A leucine on the N-terminal loop of the target, a HigA-family addiction module antidote protein from Verrucomicrobiota, lies among both framework and CDR side chains of the nanobody considered here. The site continues from that loop onto neighbouring helices. Every structure and every effect on binding described below is predicted by computation, not measured.

Target sequence: MKTQSKSQTGAPDRLPNPHPGRILRKHFLEPLQMTQVQLHEATGIPTSRITELIKERRGITADTAIRLARVLGPHPQFWIGLQATYDLEEAMLSKGKEYDALKRYPMPAAVAA

Starting nanobody: QVQLQESGGGLVQAGGSLRLSCAASGTISKFKFIGWYRQAPGKERELVAGIINGIFPEYADSVKSRFTISRDNAKNTVYLQMNSLKPEDTAVYYCAARRFFSPRADYWGQGTQVTVSS

Predicted starting complex, target first:
């Protein structure tokens, strides 16, 4: 068992990396008591797409980010940022060794800064 | 390297309150997750409460409404206010954190004992 995570006390394999759909569900819809139908009516996002998002089966596109920001705030960058962060961290978890092996292309010192 | 230092554990009677503190050596706004896990004797470590993406508090169902997580950015400290404590809350409480974009680098404190007597 000493070859598993850094923790030696039975810690979980990793700390949470929540999907944007969980953030939408747990921190917007549930506190507001807003149904998926109400969100559809306010944003124009099809109910099936909302369902797939909150079930974490679909990501947030730019169109969805703008619509969510308009209705729920704060701004589109917040929603698309949740998706981008999620995707980057999931990729790093699954393919991190592959990425670490890539070499930086040599750059002139004036540009490298 | 992030260092996490817990404090505030102790012995308390059922129904009482404690506040745990976790002081971080780094800027806590850079944490994707910072929060608390606990491990009771003979049980697996479980999530108690955390702040996700710097702004979203989440709680285990067993502590919802009794515990409150908060932060003080100026002190780089996260707090767990534990009210209405039950003997079942007896455990070692660990602060845990992970920075944005470092998903394989989890940081853990050494733990602080909380004992709730009936």
């Amino acid at each position: 068992m000493k070859t598993q995570s850094k923790s030696q006390t039975g810690a979980p394999d990793r700390l949470p990396n929540p999907h944007p759909g969980r953030i939408l569900r747990k921190h917007f819809l549930e506190p507001l008591q807003m149904t998926q139908v109400q969100l559809h009516e306010a944003t124009g996002i099809p109910t099936s797409r909302i369902t797939e998002l909150i079930k974490e089966r679909r990501g947030i596109t730019a169109d969805t980010a703008i619509r969510l920001a308009r209705v729920l705030g704060p701004h589109p960058q917040f929603w698309i940022g949740l998706q981008a962060t999620y995707d980057l961290e999931e990729a790093m978890l699954s393919k991190g060794k592959e990425y670490d092996a890539l070499k930086r292309y040599p750059m002139p010192a004036a540009v490298a800064a | 390297q992030v260092q996490l230092q817990e404090s505030g554990g102790g012995l308390v009677q059922a129904g009482g309150s404690l506040r745990l503190s976790c002081a971080a050596s780094g800027t806590i706004s850079k944490f994707k997750f910072i929060g608390w896990y606990r491990q009771a004797p003979g049980k697996e470590r479980e999530l108690v409460a955390g702040i996700i993406n710097g702004i979203f508090p989440e709680y285990a169902d067993s502590v919802k409404s009794r515990f409150t997580i908060s932060r003080d950015n100026a002190k780089n400290t996260v707090y767990l206010q534990m009210n209405s404590l039950k003997p079942e809350d007896t455990a070692v409480y660990y602060c845990a954190a992970r920075r944005f974009f470092s998903p394989r680098a989890d940081y853990w404190g050494q733990g602080t004992q909380v004992t709730v007597s009936s």

Numbering is sequential along each chain and follows no antibody scheme. The leucine is target Leu15, surrounded by binder Phe33, Tyr37, Ala96, Arg98, Asp106 and Trp108. CDR2 faces the helix bearing target Arg22 to Phe28, and CDR3 follows the helix bearing target Thr85 to Leu93. Each round makes substitutions in the best nanobody so far, the parent sequence, and is judged against it.

Round 1 changes Arg98 to Lys in CDR3, and the predicted effect is positive. Arginine packs against target Leu15, hydrogen bonds to the Pro16 backbone and forms a salt bridge with Glu89. Lysine keeps all of this, packs against Glu89 and adds a hydrogen bond to the Leu15 backbone, suggesting that its compact charged tip fits better between loop and helix. Elsewhere, binder Lys32 and Arg45 gain backbone hydrogen bonds to the target while Phe101 loses contacts. Lys98 enters the parent sequence.

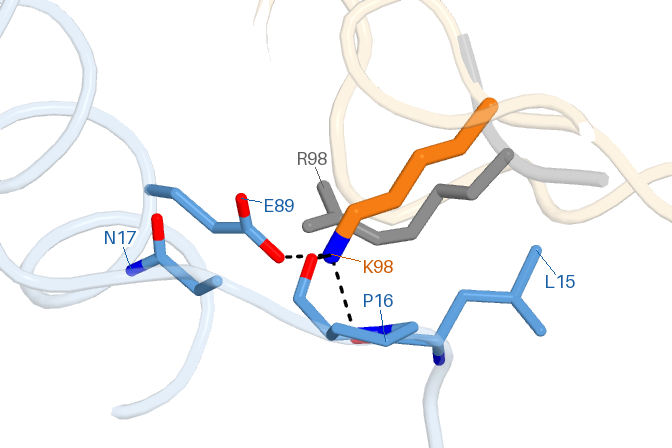
Arg98 to Lys beside target Leu15, Pro16, Asn17 and Glu89, with the old side chain gray, the new one orange and target residues blue. The close-ups each come from a single predicted structure, whose polar contacts are dashed; some don't hold up in repeat predictions, and the text doesn't count them.

Round 2 combines Ile55 to Arg in CDR2 with Phe100 to Tyr in CDR3, with a neutral predicted effect. Arginine rests against target Phe78, which isoleucine only grazes, and either ring at position 100 meets target Thr85. The added contact brings no net benefit, and neither substitution is kept.

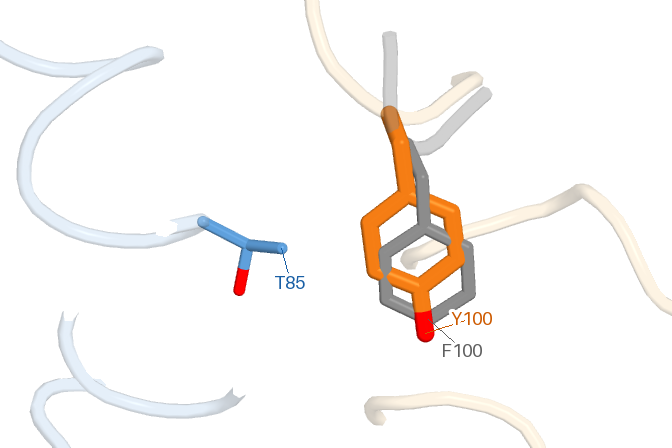
Phe100 to Tyr beside target Thr85.

In round 3, Lys32 to Arg in CDR1 and Ile52 to Trp in CDR2 have a negative predicted effect. Arginine retains the hydrogen bond to target Asn17 but loses the Glu89 salt bridge. Tryptophan stays on target Pro18 and trades Ile23 for Pro16, while binder Phe33 and Lys98 lose their hold on that proline. The indole may crowd these neighbours, although the two substitutions cannot be separated.

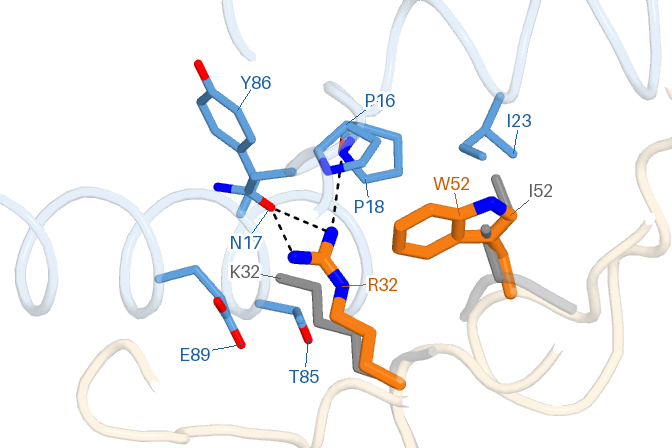
Lys32 to Arg and Ile52 to Trp among target Pro16, Asn17, Pro18, Ile23 and Glu89.

Round 4 introduces Pro57 to His in CDR2 and Ala96 to Ile in CDR3; the predicted effect is negative. Position 57 remains marginal to target His27, and position 96 still meets target Leu15. The nanobody shifts, however, and its Lys32 loses the salt bridge to target Glu89. Extra bulk beside the leucine or loss of proline's rigidity could be responsible.

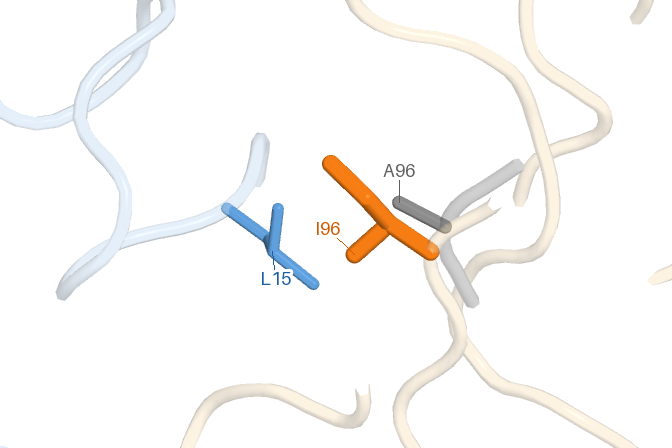
Ala96 to Ile beside target Leu15.

For Lys32 to Arg with Glu58 to Pro in round 5, the predicted effect is strongly negative. In the parent sequence, Glu58 of CDR2 forms a salt bridge with target Arg22 and a hydrogen bond with His27. Proline's side chain can supply neither, which is a plausible cause, but the variant cannot be placed reliably enough to read its contacts.

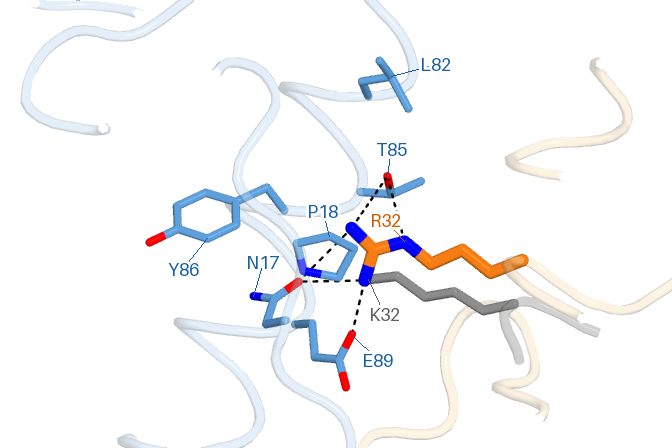
Lys32 to Arg near target Asn17, Pro18, Thr85 and Glu89.

Round 6 changes only Lys32 to His, and the predicted effect is neutral. Lysine's hydrogen bonds to target Asn17 and Thr85 and its salt bridge to Glu89 give way to packing against Pro18, Thr85 and Glu89. Positive charge here therefore appears dispensable, perhaps because packing and small gains elsewhere compensate. The parent sequence keeps lysine.

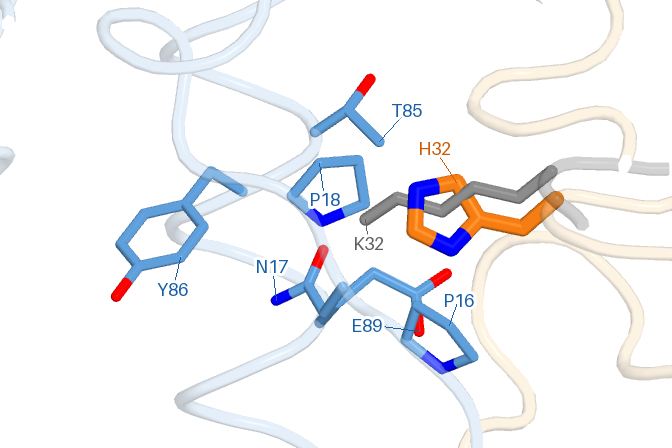
Lys32 to His near target Asn17, Pro18, Thr85 and Glu89.

Round 7 pairs Phe56 to Ile in CDR2 with Arg104 to Thr in CDR3, giving a large negative predicted effect. Phe56 nestles among target Ile23, His27, Phe28 and Phe78, while Arg104 lies along target Met92, Leu93 and Gly96 and pairs with Asp100. No dependable complex emerges for the variant; the shorter, branched side chains may cover these surfaces poorly.

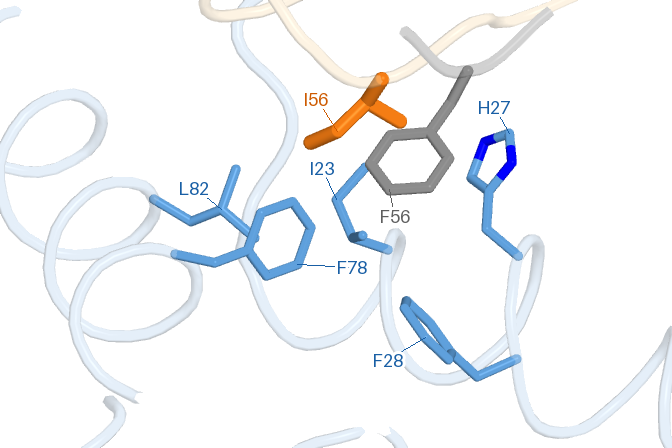
Phe56 to Ile among target Ile23, His27, Phe28, Phe78 and Leu82.

Round 8 pairs Ile52 to Leu with Arg104 to Tyr, giving a positive predicted effect. Leucine keeps the contact with target Pro18 but leaves Ile23. Tyrosine gives up target Leu93 and the Asp100 salt bridge, stays against Met92 and Gly96, and hydrogen bonds to the Lys97 backbone. An uncharged side chain thus seems acceptable there, though either substitution could account for the gain. Both join the parent sequence.

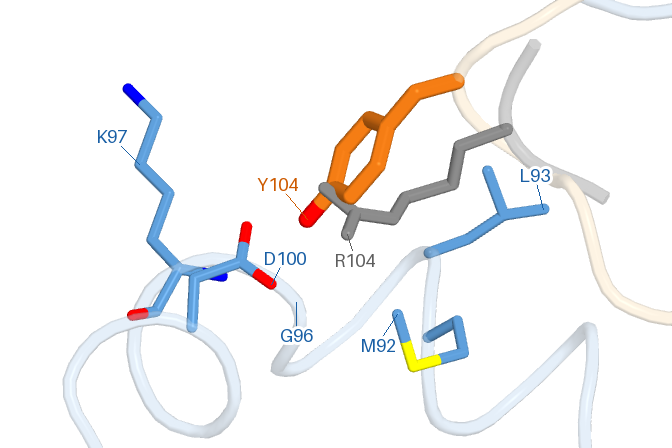
Arg104 to Tyr near target Met92, Leu93, Gly96, Lys97 and Asp100.

Phe56 to Pro, alone in round 9, has a strongly negative predicted effect. The ring that fills the hollow between target Ile23, His27, Phe28 and Phe78 is gone, and the binding orientation becomes uncertain. Lost aromatic packing is a likely reason, though proline may also distort CDR2.

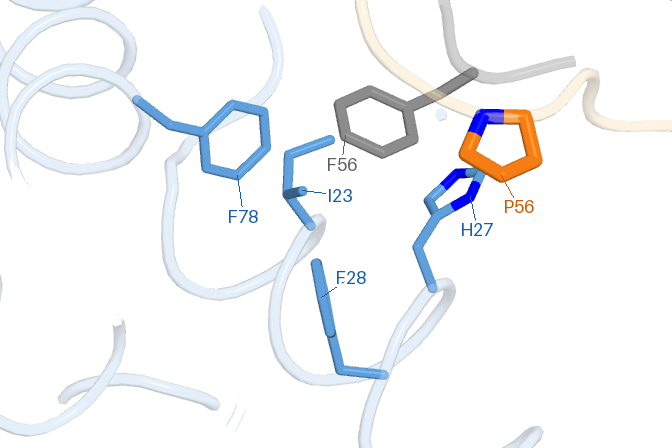
Phe56 to Pro among target Ile23, His27, Phe28 and Phe78.

Round 10 makes Lys32 to Trp and Phe100 to Trp, and the predicted effect is strongly negative. Both original residues touch target Thr85. Trp32 keeps that packing without lysine's polar bonds, and Trp100 finds no stable partner. The nanobody moves and its Lys98 loses the backbone of target Leu15 and Pro16, suggesting that one or both indoles are too bulky.

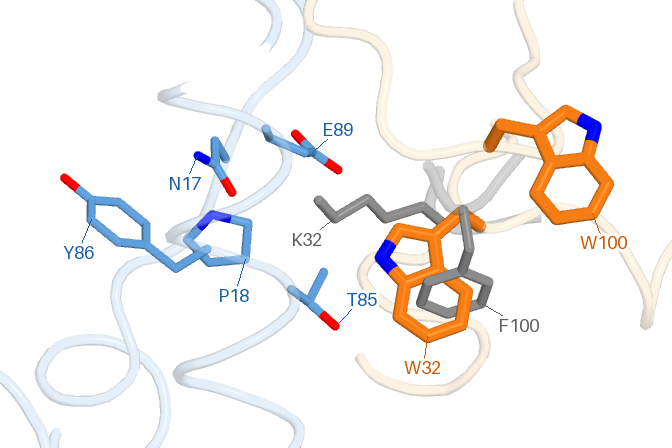
Lys32 to Trp and Phe100 to Trp near target Asn17, Thr85 and Glu89.

With Phe56 to Tyr and Pro57 to Ser in round 11, the predicted effect is negative. Tyrosine still meets target Ile23, His27 and Phe78 but no longer Phe28, and serine, like proline, scarcely reaches His27. The hydroxyl may suit this largely nonpolar hollow poorly, or serine may loosen the loop.

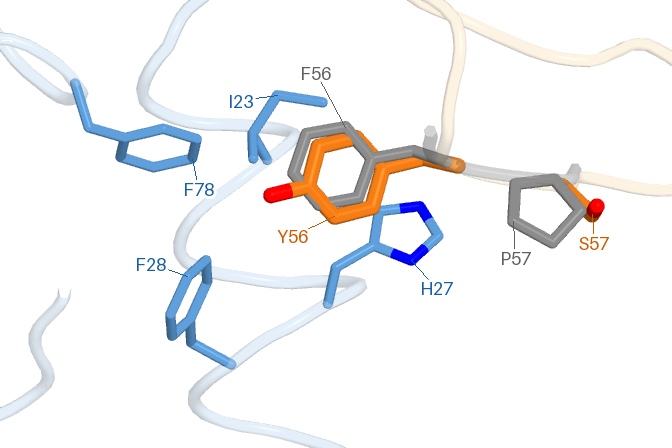
Phe56 to Tyr and Pro57 to Ser near target Ile23, His27, Phe28 and Phe78.

Round 12 alters CDR1 through Lys32 to Arg and Phe33 to Ser, with a large negative predicted effect. Arginine preserves the bonds to target Asn17 and Glu89, though not to the Thr85 backbone. Phenylalanine covers target Leu15 and Pro16, whereas serine reaches only Leu15. Binder Ala96, Lys98 and Asp106 also lose contacts with this loop, so the ring may help to seat it.

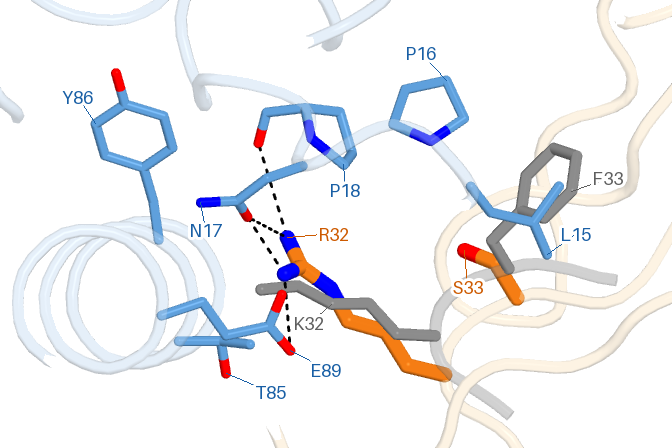
Lys32 to Arg and Phe33 to Ser near target Leu15, Pro16, Asn17 and Glu89.

In round 13, Phe33 to Ser accompanies Tyr104 to Arg, and the predicted effect is negative. Serine again misses target Pro16, and in the shifted complex arginine has no lasting contact to replace tyrosine's with target Met92, Gly96 and Lys97. The repeated loss with Ser33 implicates that substitution without isolating it.

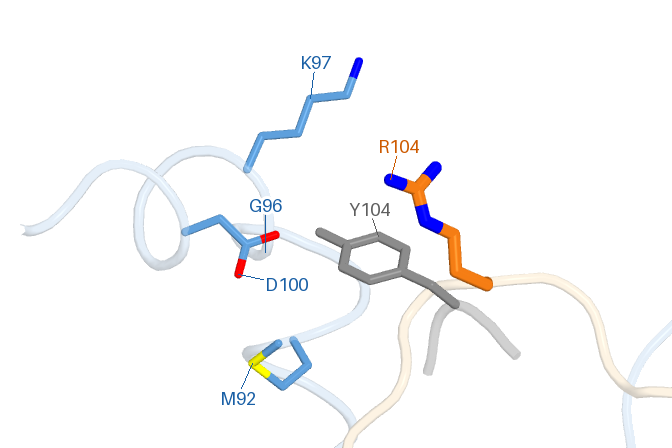
Tyr104 to Arg near target Met92, Gly96, Lys97 and Asp100.

Round 14 tests Phe56 to Gly with Phe100 to His; the predicted effect is strongly negative. Glycine vacates the hollow and only brushes target His27, while histidine has just a glancing contact with target Thr85, where phenylalanine packs. The nanobody slides, bringing its Ile55 onto target Ile23 and His27, apparently an inadequate replacement for the ring.

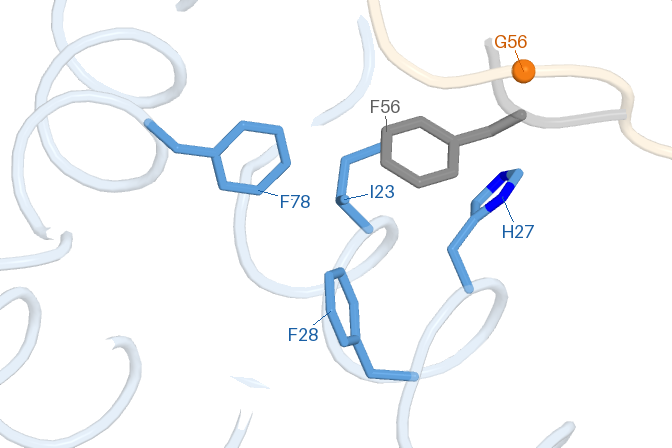
Phe56 to Gly among target Ile23, His27, Phe28 and Phe78.

Ile55 to Arg and Phe101 to Leu, in round 15, have a neutral predicted effect. Arginine again reaches target Phe78, while leucine in CDR3 loses phenylalanine's contact with target Leu88. Either both contacts are peripheral or the changes cancel, and the parent sequence stands.

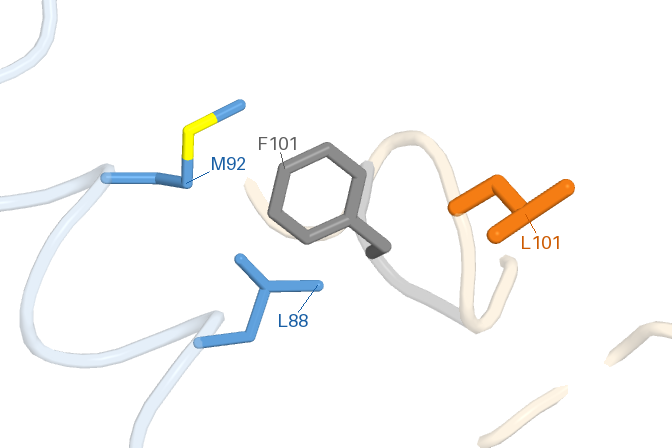
Phe101 to Leu near target Leu88 and Met92.

Round 16 enlarges two side chains, Phe56 to Trp and Ala96 to Leu, and the predicted effect is strongly negative. The original residues sit in the hollow by target Phe28 and against target Leu15, respectively. Either space may be overfilled, but the modelled complex is too uncertain to show this.

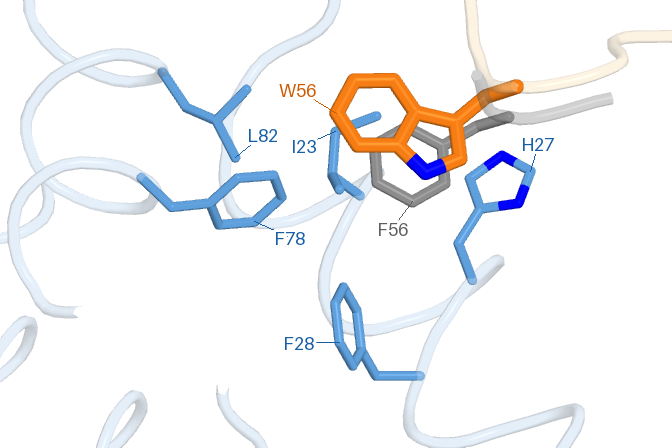
Phe56 to Trp among target Ile23, His27, Phe28, Phe78 and Leu82.

Round 17 brings Phe100 to Gly and Asp106 to Glu into CDR3, with a large negative predicted effect. Glycine abandons target Thr85, and glutamate reproduces neither aspartate's packing against target Leu15 nor its hydrogen bond to that backbone. The nanobody repositions, and its Lys32 parts from target Asn17 and Thr85. Weaker support on the loop, the helix or both may explain the movement.

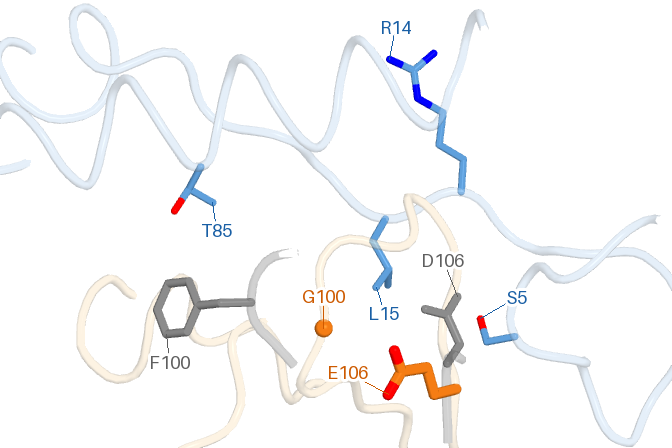
Asp106 to Glu and Phe100 to Gly with target Ser5, Arg14, Leu15 and Thr85.

For Phe33 to Tyr and Phe56 to Leu in round 18, the predicted effect is negative. Tyrosine keeps the packing against target Leu15 and Pro16. Leucine retains target Ile23 but exchanges His27, Phe28 and Phe78 for Arg22 and Lys26, and binder Glu58 detaches from target His27. These changes point toward position 56, although Tyr33 may contribute.

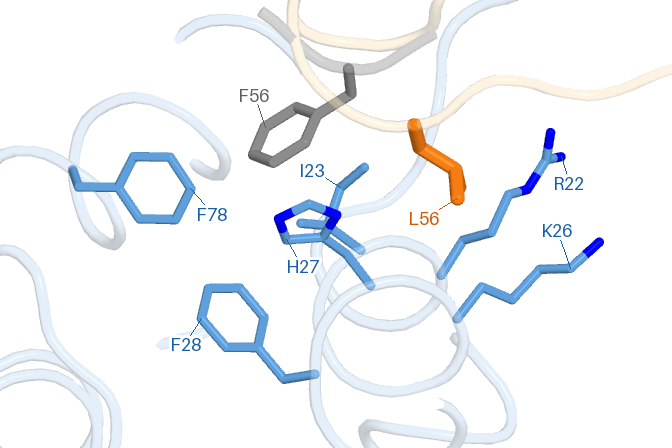
Phe56 to Leu among target Arg22, Ile23, Lys26, His27, Phe28 and Phe78.

Round 19 changes Tyr104 to Leu and Asp106 to Arg, and the predicted effect is positive. Leucine leaves target Gly96 and Lys97 and lies against Met92 and Leu93, a natural nonpolar match. Arginine still packs against target Leu15 but hydrogen bonds to the backbone of Asp13 instead, and may also benefit from that residue's negative charge. Binder Lys32 gains a hydrogen bond to target Thr85 as Phe100 withdraws from it. Both substitutions are kept, their separate shares unknown.

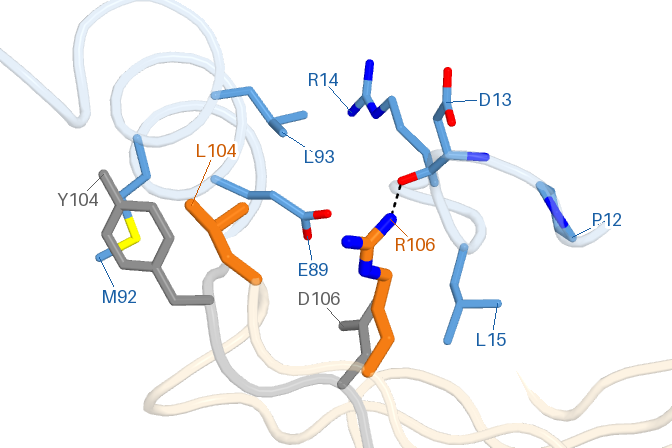
Tyr104 to Leu and Asp106 to Arg near target Asp13, Leu15, Met92 and Leu93.

The best design overall carries Ile52 to Leu, Arg98 to Lys, Arg104 to Leu and Asp106 to Arg. Relative to the starting nanobody, the predicted effect is strongly positive, and the interface is modelled with confidence.

Final nanobody: QVQLQESGGGLVQAGGSLRLSCAASGTISKFKFIGWYRQAPGKERELVAGILNGIFPEYADSVKSRFTISRDNAKNTVYLQMNSLKPEDTAVYYCAAKRFFSPLARYWGQGTQVTVSS

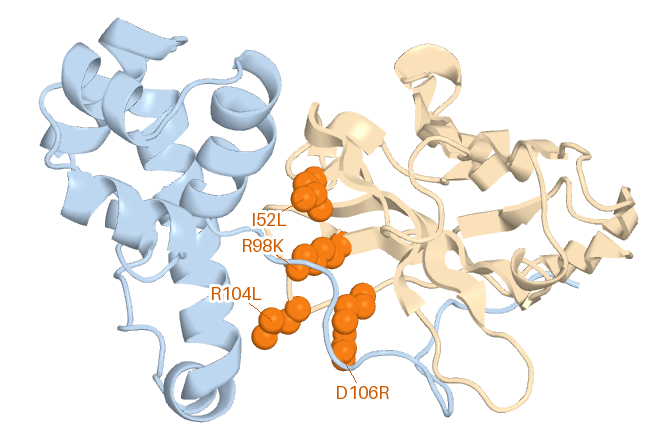
The whole final complex, with the target pale blue, the binder pale orange and side chains that differ from the start as orange spheres.

Against this target, the predictions favor a binder that encloses target Leu15 and hydrogen bonds to the backbone around it. Binder Phe33, Tyr37, Trp108 and a small Ala96 provide the enclosure, with Leu52 against target Pro16 and Pro18. Binder Lys98, the only gain shown in isolation, links the loop backbone to target Glu89, and binder Arg106 extends the contact to target Asp13. On the helices, they favor binder Phe56 in the hollow formed by target Ile23, His27, Phe28 and Phe78, an acidic Glu58 facing target Arg22, and a nonpolar Leu104 on target Met92 and Leu93.

The binder appears to tolerate His32, Arg55, Tyr100 and Leu101 without gain. The predictions disfavor every tested design that replaces Phe56, and those carrying serine at 33, proline at 58, a larger residue at 96, or arginine or tryptophan at 32. Apart from proline at 56, these cautions rest on paired substitutions, so each is less certain individually.